A nanobody against ribosomal protein uS10

The target is small ribosomal subunit protein uS10: MTQSARIKLTSTSLPKLDGVCTEILGIGKKTGVRVKGPTPLPVKRLNVVTRKSPCGNGTETYEKWEMRMHRRIIDLNADDKAIRQLMRLKIPDDVYIELSLK

The starting binder is a nanobody (VHH): QVKLQESGGGLVQPGGSLRLSCASSVPIIIFKDLGWYRQAPGKQRELVAGITDDGSTNYADSVKGRFTISRDDAKNTVFLQMNSLTTEDTAVYYCNAYLEWYNTSADYWGQGTQVTVSS

The two are predicted to dock like this:
């Protein structure tokens, strides 16, 4: 039995994100299942503002930080072998990964 | 679109047996836990039997030794063999599947099948 599945990956680290995507594609190639992607989604940008000088009125300085959340989608038609390998996949803590069964 | 469909319920006399089946629209190897729950009228839903992805089983004390949960990964089906039934086993029986993988956690439920044990 094959199962159409979608994997959504999100990370602030492009090297780690791309590494996990490569592992998933490798599972697909090794097991012979059809894989589409990785498809990039729009980068989600979050602005974080911190005060460098907590005291002072009108002379406060701020550091603006931008957190860039890179996103990818991988679609695959997994059989039992591919599913078993996906369930054992090891990913870094800073990669957020979700599975949707279609 | 995970769908779980129970079958095999019905009316049976005390001391009889029934075998419930739960067919999954997706491969059941994807789930961490599979199980059967039951709910009698006016009572809370309770776990009857569970089976993990590694094959470990657990049972409610009230059914231990009488009920057996099993799975057939090739048929994507979970079974509950119910023996030595009593009137206290009368309930709606629900199939449950639990998916847990990194940032995904979800429970899926069947619609239930009625089991009635009466003379």
């Amino acid at each position: 039995m094959t199962q159409s599945a979608r994997i959504k990956l999100t990370s602030t680290s492009l090297p780690k994100l791309d590494g996990v995507c490569t592992e998933i594609l490798g599972i697909g190639k090794k097991t012979g299942v059809r894989v589409k992607g990785p498809t990039p989604l729009p980068v989600k940008r979050l602005n974080v503002v911190t005060r460098k000088s907590p005291c002072g009125n009108g002379t406060e300085t701020y550091e603006k930080w931008e957190m860039r959340m890179h996103r990818r989608i991988i679609d695959l038609n997994a059989d039992d072998k591919a599913i078993r390998q996906l369930m054992r996949l090891k990913i870094p803590d800073d990669v957020y990964i979700e599975l949707s069964l279609k | 679109q995970v769908k779980l469909q129970e079958s095999g319920g019905g009316l049976v006399q005390p001391g009889g047996s029934l075998r419930l089946s739960c067919a999954s629209s997706v491969p059941i190897i994807i789930f961490k836990d599979l199980g059967w729950y039951r709910q009698a009228p006016g009572k809370q839903r309770e776990l009857v039997a569970g089976i993990t992805d590694d094959g470990s089983t657990n049972y409610a004390d009230s059914v231990k030794g009488r009920f057996t949960i099993s799975r057939d990964d090739a048929k994507n089906t979970v079974f509950l063999q119910m023996n030595s039934l009593t009137t206290e086993d009368t309930a709606v029986y629900y199939c449950n599947a639990y998916l847990e993988w990194y940032n995904t956690s979800a429970d899926y439920w069947g619609q239930g099948t009625q089991v009635t044990v009466s003379s």

The site is a largely hydrophobic surface between a target helix, bearing Ile83, Leu86 and Met87, and a strand running from Tyr96 to Leu101. The binder's CDR1 covers the helix and the target's N-terminus, while CDR3 lies along the strand and the loop at Leu89 and Ile91. Numbering is sequential along each chain, not by an antibody scheme.

All structures and binding outcomes here come from computation, not measurement. Each step mutates the reference, the best design so far.

1. The thing to know about Tyr102→Arg/Asn103→Lys is that it is predicted to weaken binding greatly. In the reference, Tyr102 hydrogen-bonds to the backbone of target Leu89 and packs against Ile91 and Ile97, while Asn103 hydrogen-bonds to the Ile97 backbone. The variant has no reliable pose. Long cationic side chains may suit this nonpolar patch poorly, and both are discarded.

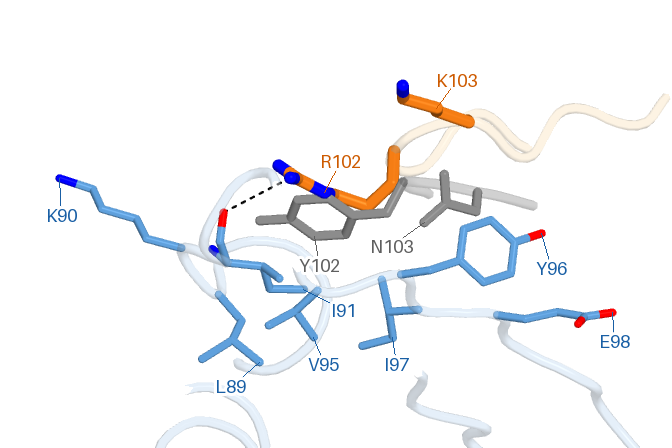
Tyr102→Arg/Asn103→Lys near target Leu89, Ile91 and Ile97, with old side chains gray, new ones orange and target residues blue. Throughout, dashed lines are the polar contacts of just the one model drawn; the text follows the consensus of the predictions, so the two can differ.

2. Relative to the reference, Pro27→Ile/Ile29→Leu/Tyr102→His makes a better predicted binder. Ile27 adds contacts with target Thr2 and Asp79, and its backbone, freed of the proline ring, hydrogen-bonds to Gln3. Leu29 keeps target Asp80 and Arg84 but loses Ile83. His102 preserves the hydrogen bond to Leu89, whose packing passes to binder Trp101. The three mutations share the credit and are carried forward.

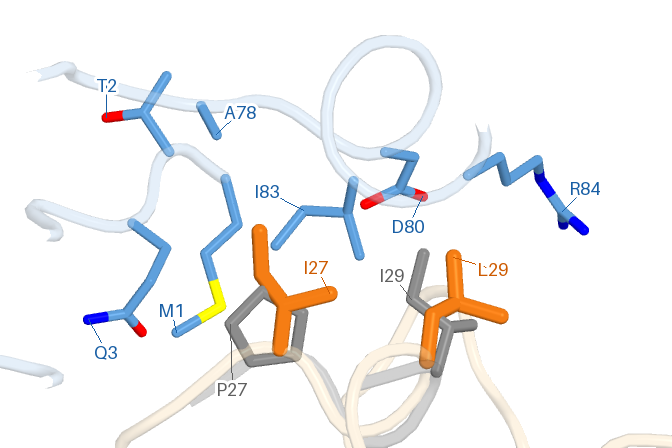
Pro27→Ile and Ile29→Leu beside target Met1, Gln3, Asp80 and Arg84.

3. If Val26→Leu/Ile27→Leu/Thr104→Ile is made, binding is likely to be much poorer. Val26 ordinarily rests on target Gln3 and Leu101, and Thr104 hydrogen-bonds to the backbone of target Leu99. Isoleucine lacks threonine's hydroxyl, which may matter, but no dependable pose emerges to show where the fault lies. The reference stands.

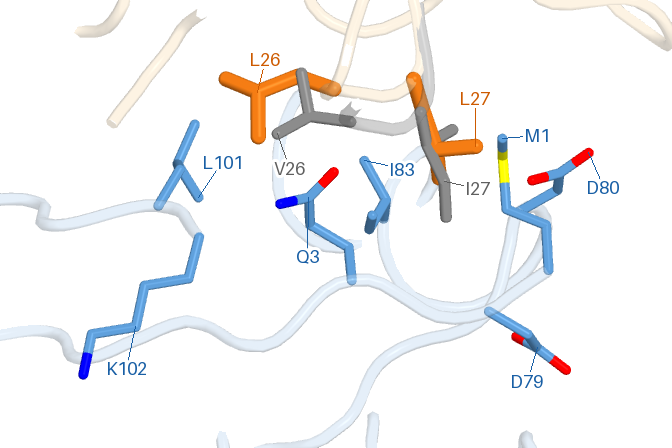
Ile27→Leu and Val26→Leu near target Met1, Gln3 and Leu101.

4. Ile27→Gln/Ser105→Lys is probably indistinguishable from the reference in predicted affinity. Gln27 gives up contacts with target Thr2, Gln3 and Asp79 for hydrogen bonds to Asp80 and the Met1 backbone. Binder Leu29 gains target Ile83, binder Ile30 loses target Leu99, and position 105 makes no lasting contact either way. Gains and losses seem to cancel, and the pair is not adopted.

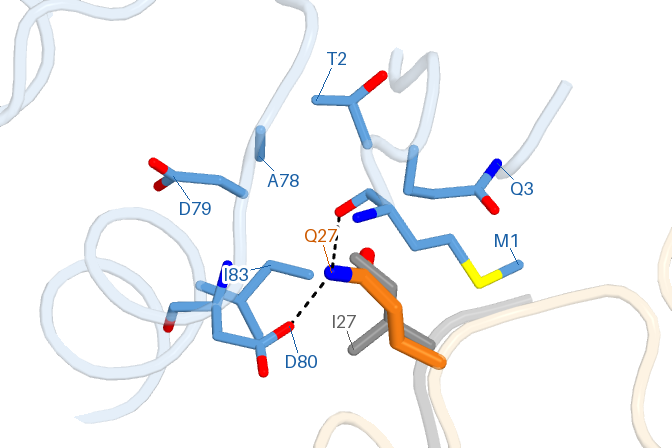
Ile27→Gln among target Met1, Gln3, Asp80 and Ile83.

5. With His102→Ile, predicted binding goes down sharply. Isoleucine still packs against target Ile91 and Ile97, but its side chain cannot hydrogen-bond to Leu89. The neighbouring Asn103 also loses its main-chain bond with target Ile97. Hydrophobic contact alone appears insufficient here, and histidine stays.

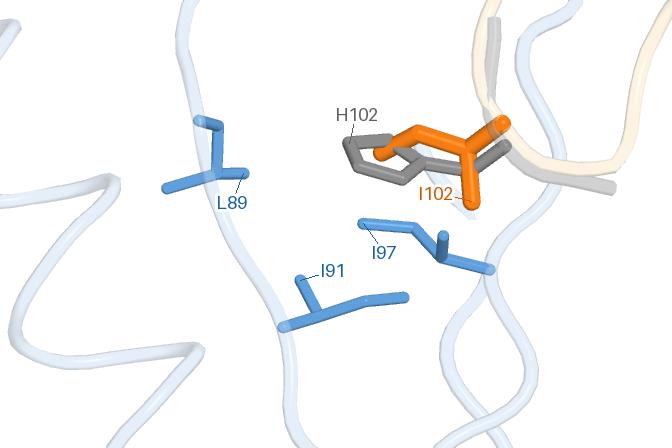
His102→Ile beside target Leu89, Ile91 and Ile97.

6. Asn103→Tyr is predicted to weaken the interaction severely. Asparagine packs on target Tyr96 and Ile97 and bonds to the Ile97 backbone through both side chain and main chain. Tyrosine retains only the Tyr96 contact, and binder Trp101 slips off target Leu89. A small amide apparently fits this strand edge as a large ring cannot, so Asn103 remains.

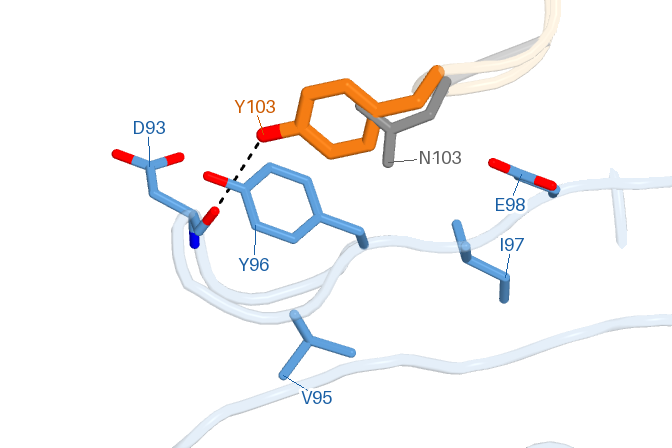
Asn103→Tyr near target Asp93, Tyr96 and Ile97.

7. Relative to the reference, Asn103→Phe makes a far poorer binder in the prediction. No credible pose is found. Phenylalanine has nearly the bulk of tyrosine and no polar group, which supports the inference that the asparagine's bonds to target Ile97 help hold CDR3 in place. The mutation is dropped.

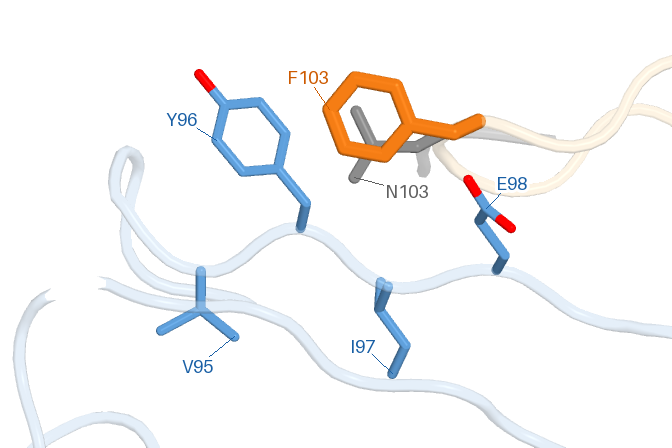
Asn103→Phe beside target Val95, Tyr96 and Ile97.

8. If Ile27→Val/Leu29→Ala/Thr104→Ser is made, binding is expected to be far poorer. Ser104 keeps the hydrogen bond to target Leu99, but CDR1 shifts. Val27 leaves the target's N-terminus for Asp80 and Arg84, Ala29 only grazes Arg84, and Ile30 loses target Leu99 and Leu101. A new backbone bond between binder Gln1 and target Lys102 does not compensate. The smaller side chains may leave the loop poorly seated, and none is kept.

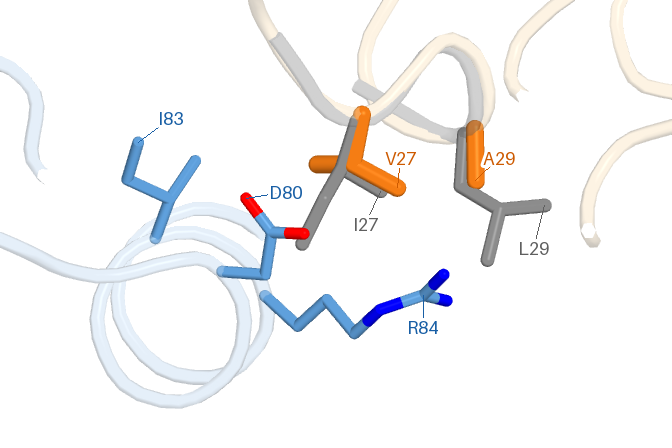
Ile27→Val and Leu29→Ala near target Asp80, Ile83 and Arg84, with the old binder laid onto the new pose.

9. Ile27→Asn/Trp101→Leu/His102→Ile probably binds much more loosely than the reference, by prediction, and yields no trustworthy pose. Trp101 normally nestles among target Ile7, Leu86, Met87, Leu89, Ile97 and Leu99 and hydrogen-bonds to the Leu86 backbone. Leucine offers neither that breadth nor a side-chain donor. However, His102→Ile is damaging alone, so the tryptophan's share is unknown. The reference is unchanged.

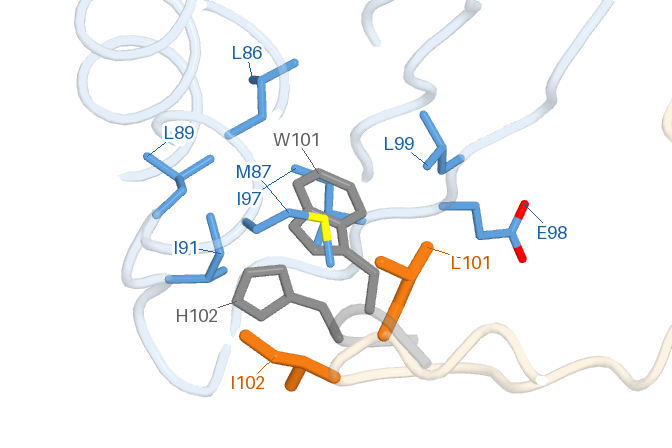
Trp101→Leu and His102→Ile near target Leu86, Met87 and Ile97, with the variant laid onto the earlier design's pose.

10. With Ile30→Phe/Ala106→Lys, computed binding goes up. Phe30 keeps target Ile83, Leu99 and Leu101 and extends to Gln3 and Met87, although binder Ile27 loses target Asp79. Position 106 has no persistent contact before or after. Fuller packing between helix and strand is the likelier cause, though the ring is not tested alone. Both mutations enter the reference.

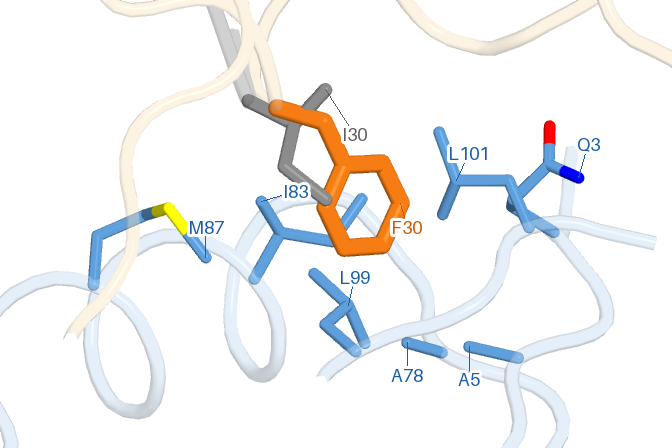
Ile30→Phe among target Gln3, Ile83, Met87, Leu99 and Leu101.

11. The thing to know about Leu29→Ile/Phe30→Ile/Asn103→Tyr is that it greatly weakens the modelled interaction. Ile29 adds target Ile83, but Ile30 loses Gln3, and binder Val26 and Trp101 lose Leu101 and Leu89 respectively. Tyr103 finds the backbone of target Asp93 yet again forfeits the bonds to Ile97. Given step 6, tyrosine could account for much of the loss. All three are set aside.

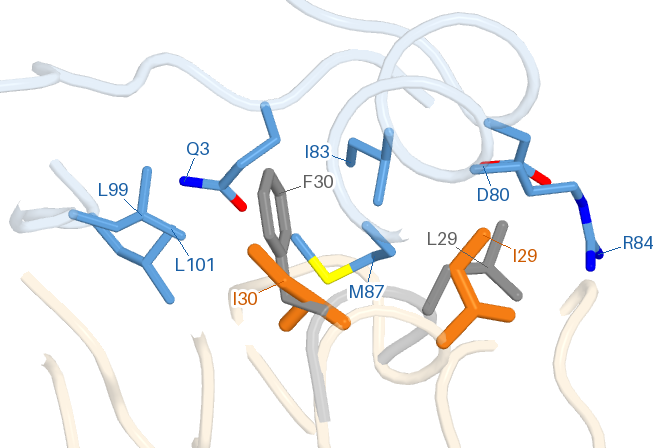
Phe30→Ile and Leu29→Ile near target Asp80, Ile83, Arg84 and Met87.

12. Relative to the reference, Val26→Ile/Leu99→Val/His102→Phe makes a much poorer predicted binder, without a convincing pose. Binder Leu99 only brushes the target's own Leu99, and Val26 sits against target Gln3 and Leu101. Phenylalanine keeps a ring at 102 but cannot donate the hydrogen bond to target Leu89, a plausible though unisolated cause. The reference holds.

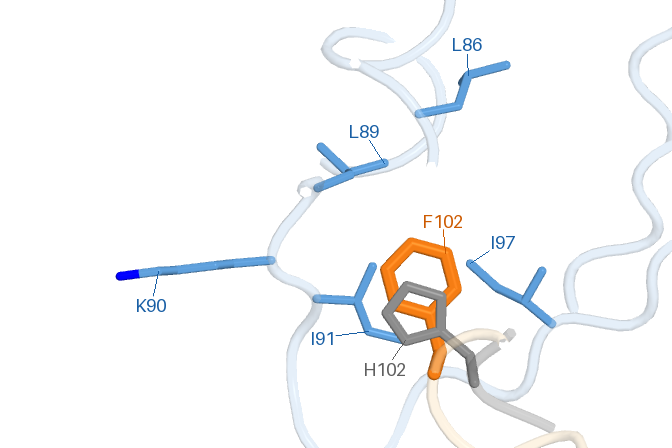
His102→Phe near target Leu89, Ile91 and Ile97.

13. If Ile27→Gln is made alone, binding is predicted to be better. The amide hydrogen-bonds to the backbones of target Met1 and Ala78, replacing packing on the N-terminus and the bond to Gln3, while contact with Ile83 persists. Binder Leu29 gains target Ile83, and Trp101 gains Glu98. Glutamine seems to bridge two stretches of exposed backbone. The contrast with step 4 may reflect the presence of Phe30 and Lys106 or the absence of Lys105. Gln27 is carried forward.

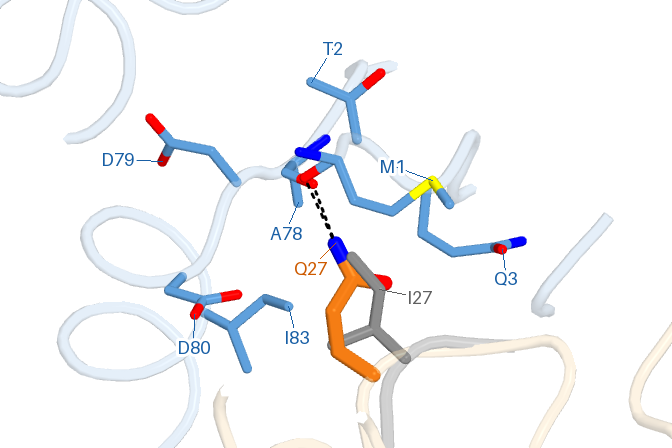
Ile27→Gln beside target Met1, Ala78 and Ile83.

14. Thr104→Trp is expected to bind far more loosely than the reference. The variant has no well-defined pose. Threonine, like serine in step 8, hydrogen-bonds to the backbone of target Leu99, and an indole is probably too large to lie so close to the strand. Thr104 is retained.

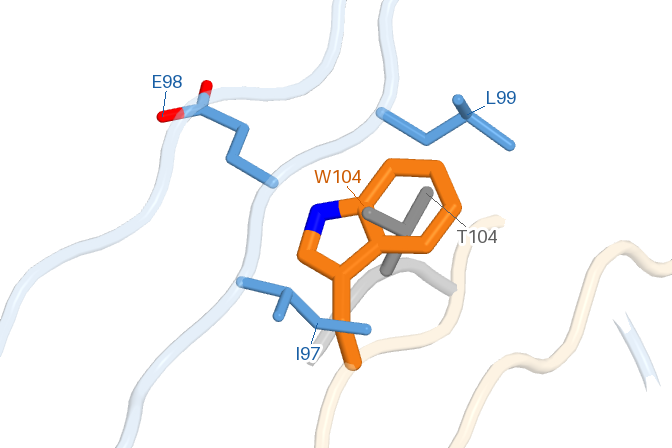
Thr104→Trp beside target Ile97, Glu98 and Leu99.

15. With Gln27→Thr, predicted binding falls steeply. Threonine packs on target Gln3 and bonds to it through the main chain, but abandons Met1, Ala78 and Ile83, while binder Trp101 loses target Glu98. Polarity without glutamine's reach appears inadequate, and Gln27 stays.

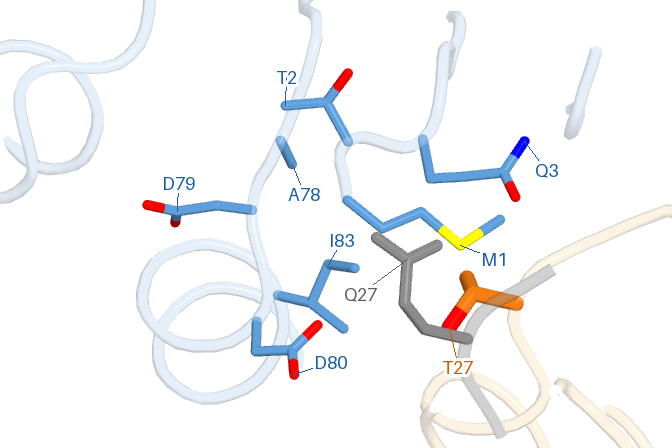
Gln27→Thr near target Met1, Gln3, Ala78 and Ile83.

16. Asp33→Glu/Glu100→Asp/Ser105→Lys is predicted to strengthen the interaction. None of these positions touches the target consistently, before or after, so the contacts do not explain the gain. An effect on loop shape or charge distribution is conceivable. The three are adopted together.

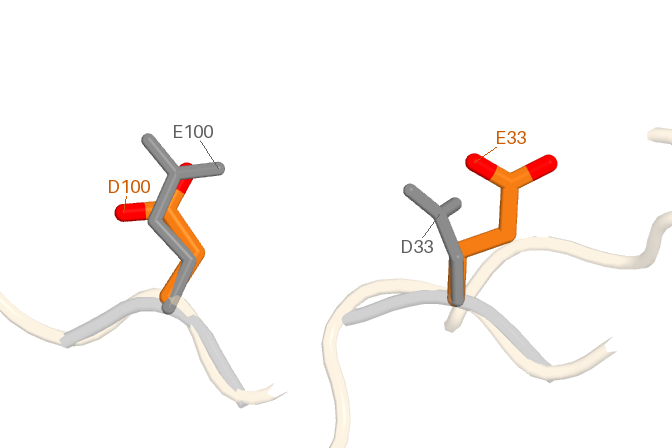
Asp33→Glu and Glu100→Asp, with no target residue close enough to be drawn.

17. Relative to the reference, Leu29→Trp/Phe30→Trp/Asn103→Glu makes a far poorer binder in the model, and no reliable pose remains. The tryptophans may crowd the target helix around Ile83, while glutamate lacks the amide donor that asparagine can offer the Ile97 backbone. These effects cannot be separated, and the variant is set aside.

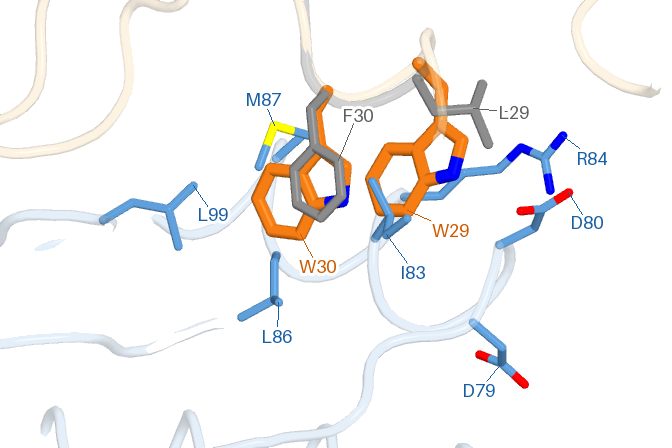
Phe30→Trp and Leu29→Trp near target Ile83, Arg84 and Met87, with the variant laid onto the earlier design's pose.

The best design is that of step 16, which carries Pro27→Gln/Ile29→Leu/Ile30→Phe/Asp33→Glu/Glu100→Asp/Tyr102→His/Ser105→Lys/Ala106→Lys. It is predicted to bind far better than the start, with a confidently modelled interface.

Its sequence is: QVKLQESGGGLVQPGGSLRLSCASSVQILFFKELGWYRQAPGKQRELVAGITDDGSTNYADSVKGRFTISRDDAKNTVFLQMNSLTTEDTAVYYCNAYLDWHNTKKDYWGQGTQVTVSS

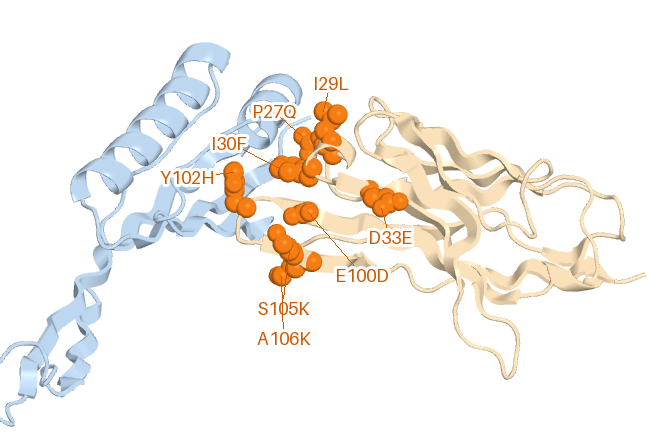
The final complex, with the target pale blue, the binder pale orange and side chains that differ from the start as orange spheres.

The predictions favor a binder that fills the hydrophobic surface between helix and strand and hydrogen-bonds to the backbone around it. Trp101 and Phe30 supply the core packing, on target Ile83, Leu86, Met87, Ile97 and Leu99, with Val26 and Leu29 at the rim. Position 27 does best with a long amide that reaches target Met1 and Ala78. In CDR3, the favored side chains are a ring with a hydrogen-bond donor at 102 for target Leu89, asparagine at 103 for Ile97, and a small hydroxyl-bearing residue at 104 for Leu99.

The clearest things to avoid, each tested alone, are threonine at 27, isoleucine at 102, phenylalanine or tyrosine at 103, and tryptophan at 104. Shrinking Trp101, placing tryptophans at 29 and 30, and putting charges at 102 or 103 are also disfavored, though only on the evidence of combined mutations.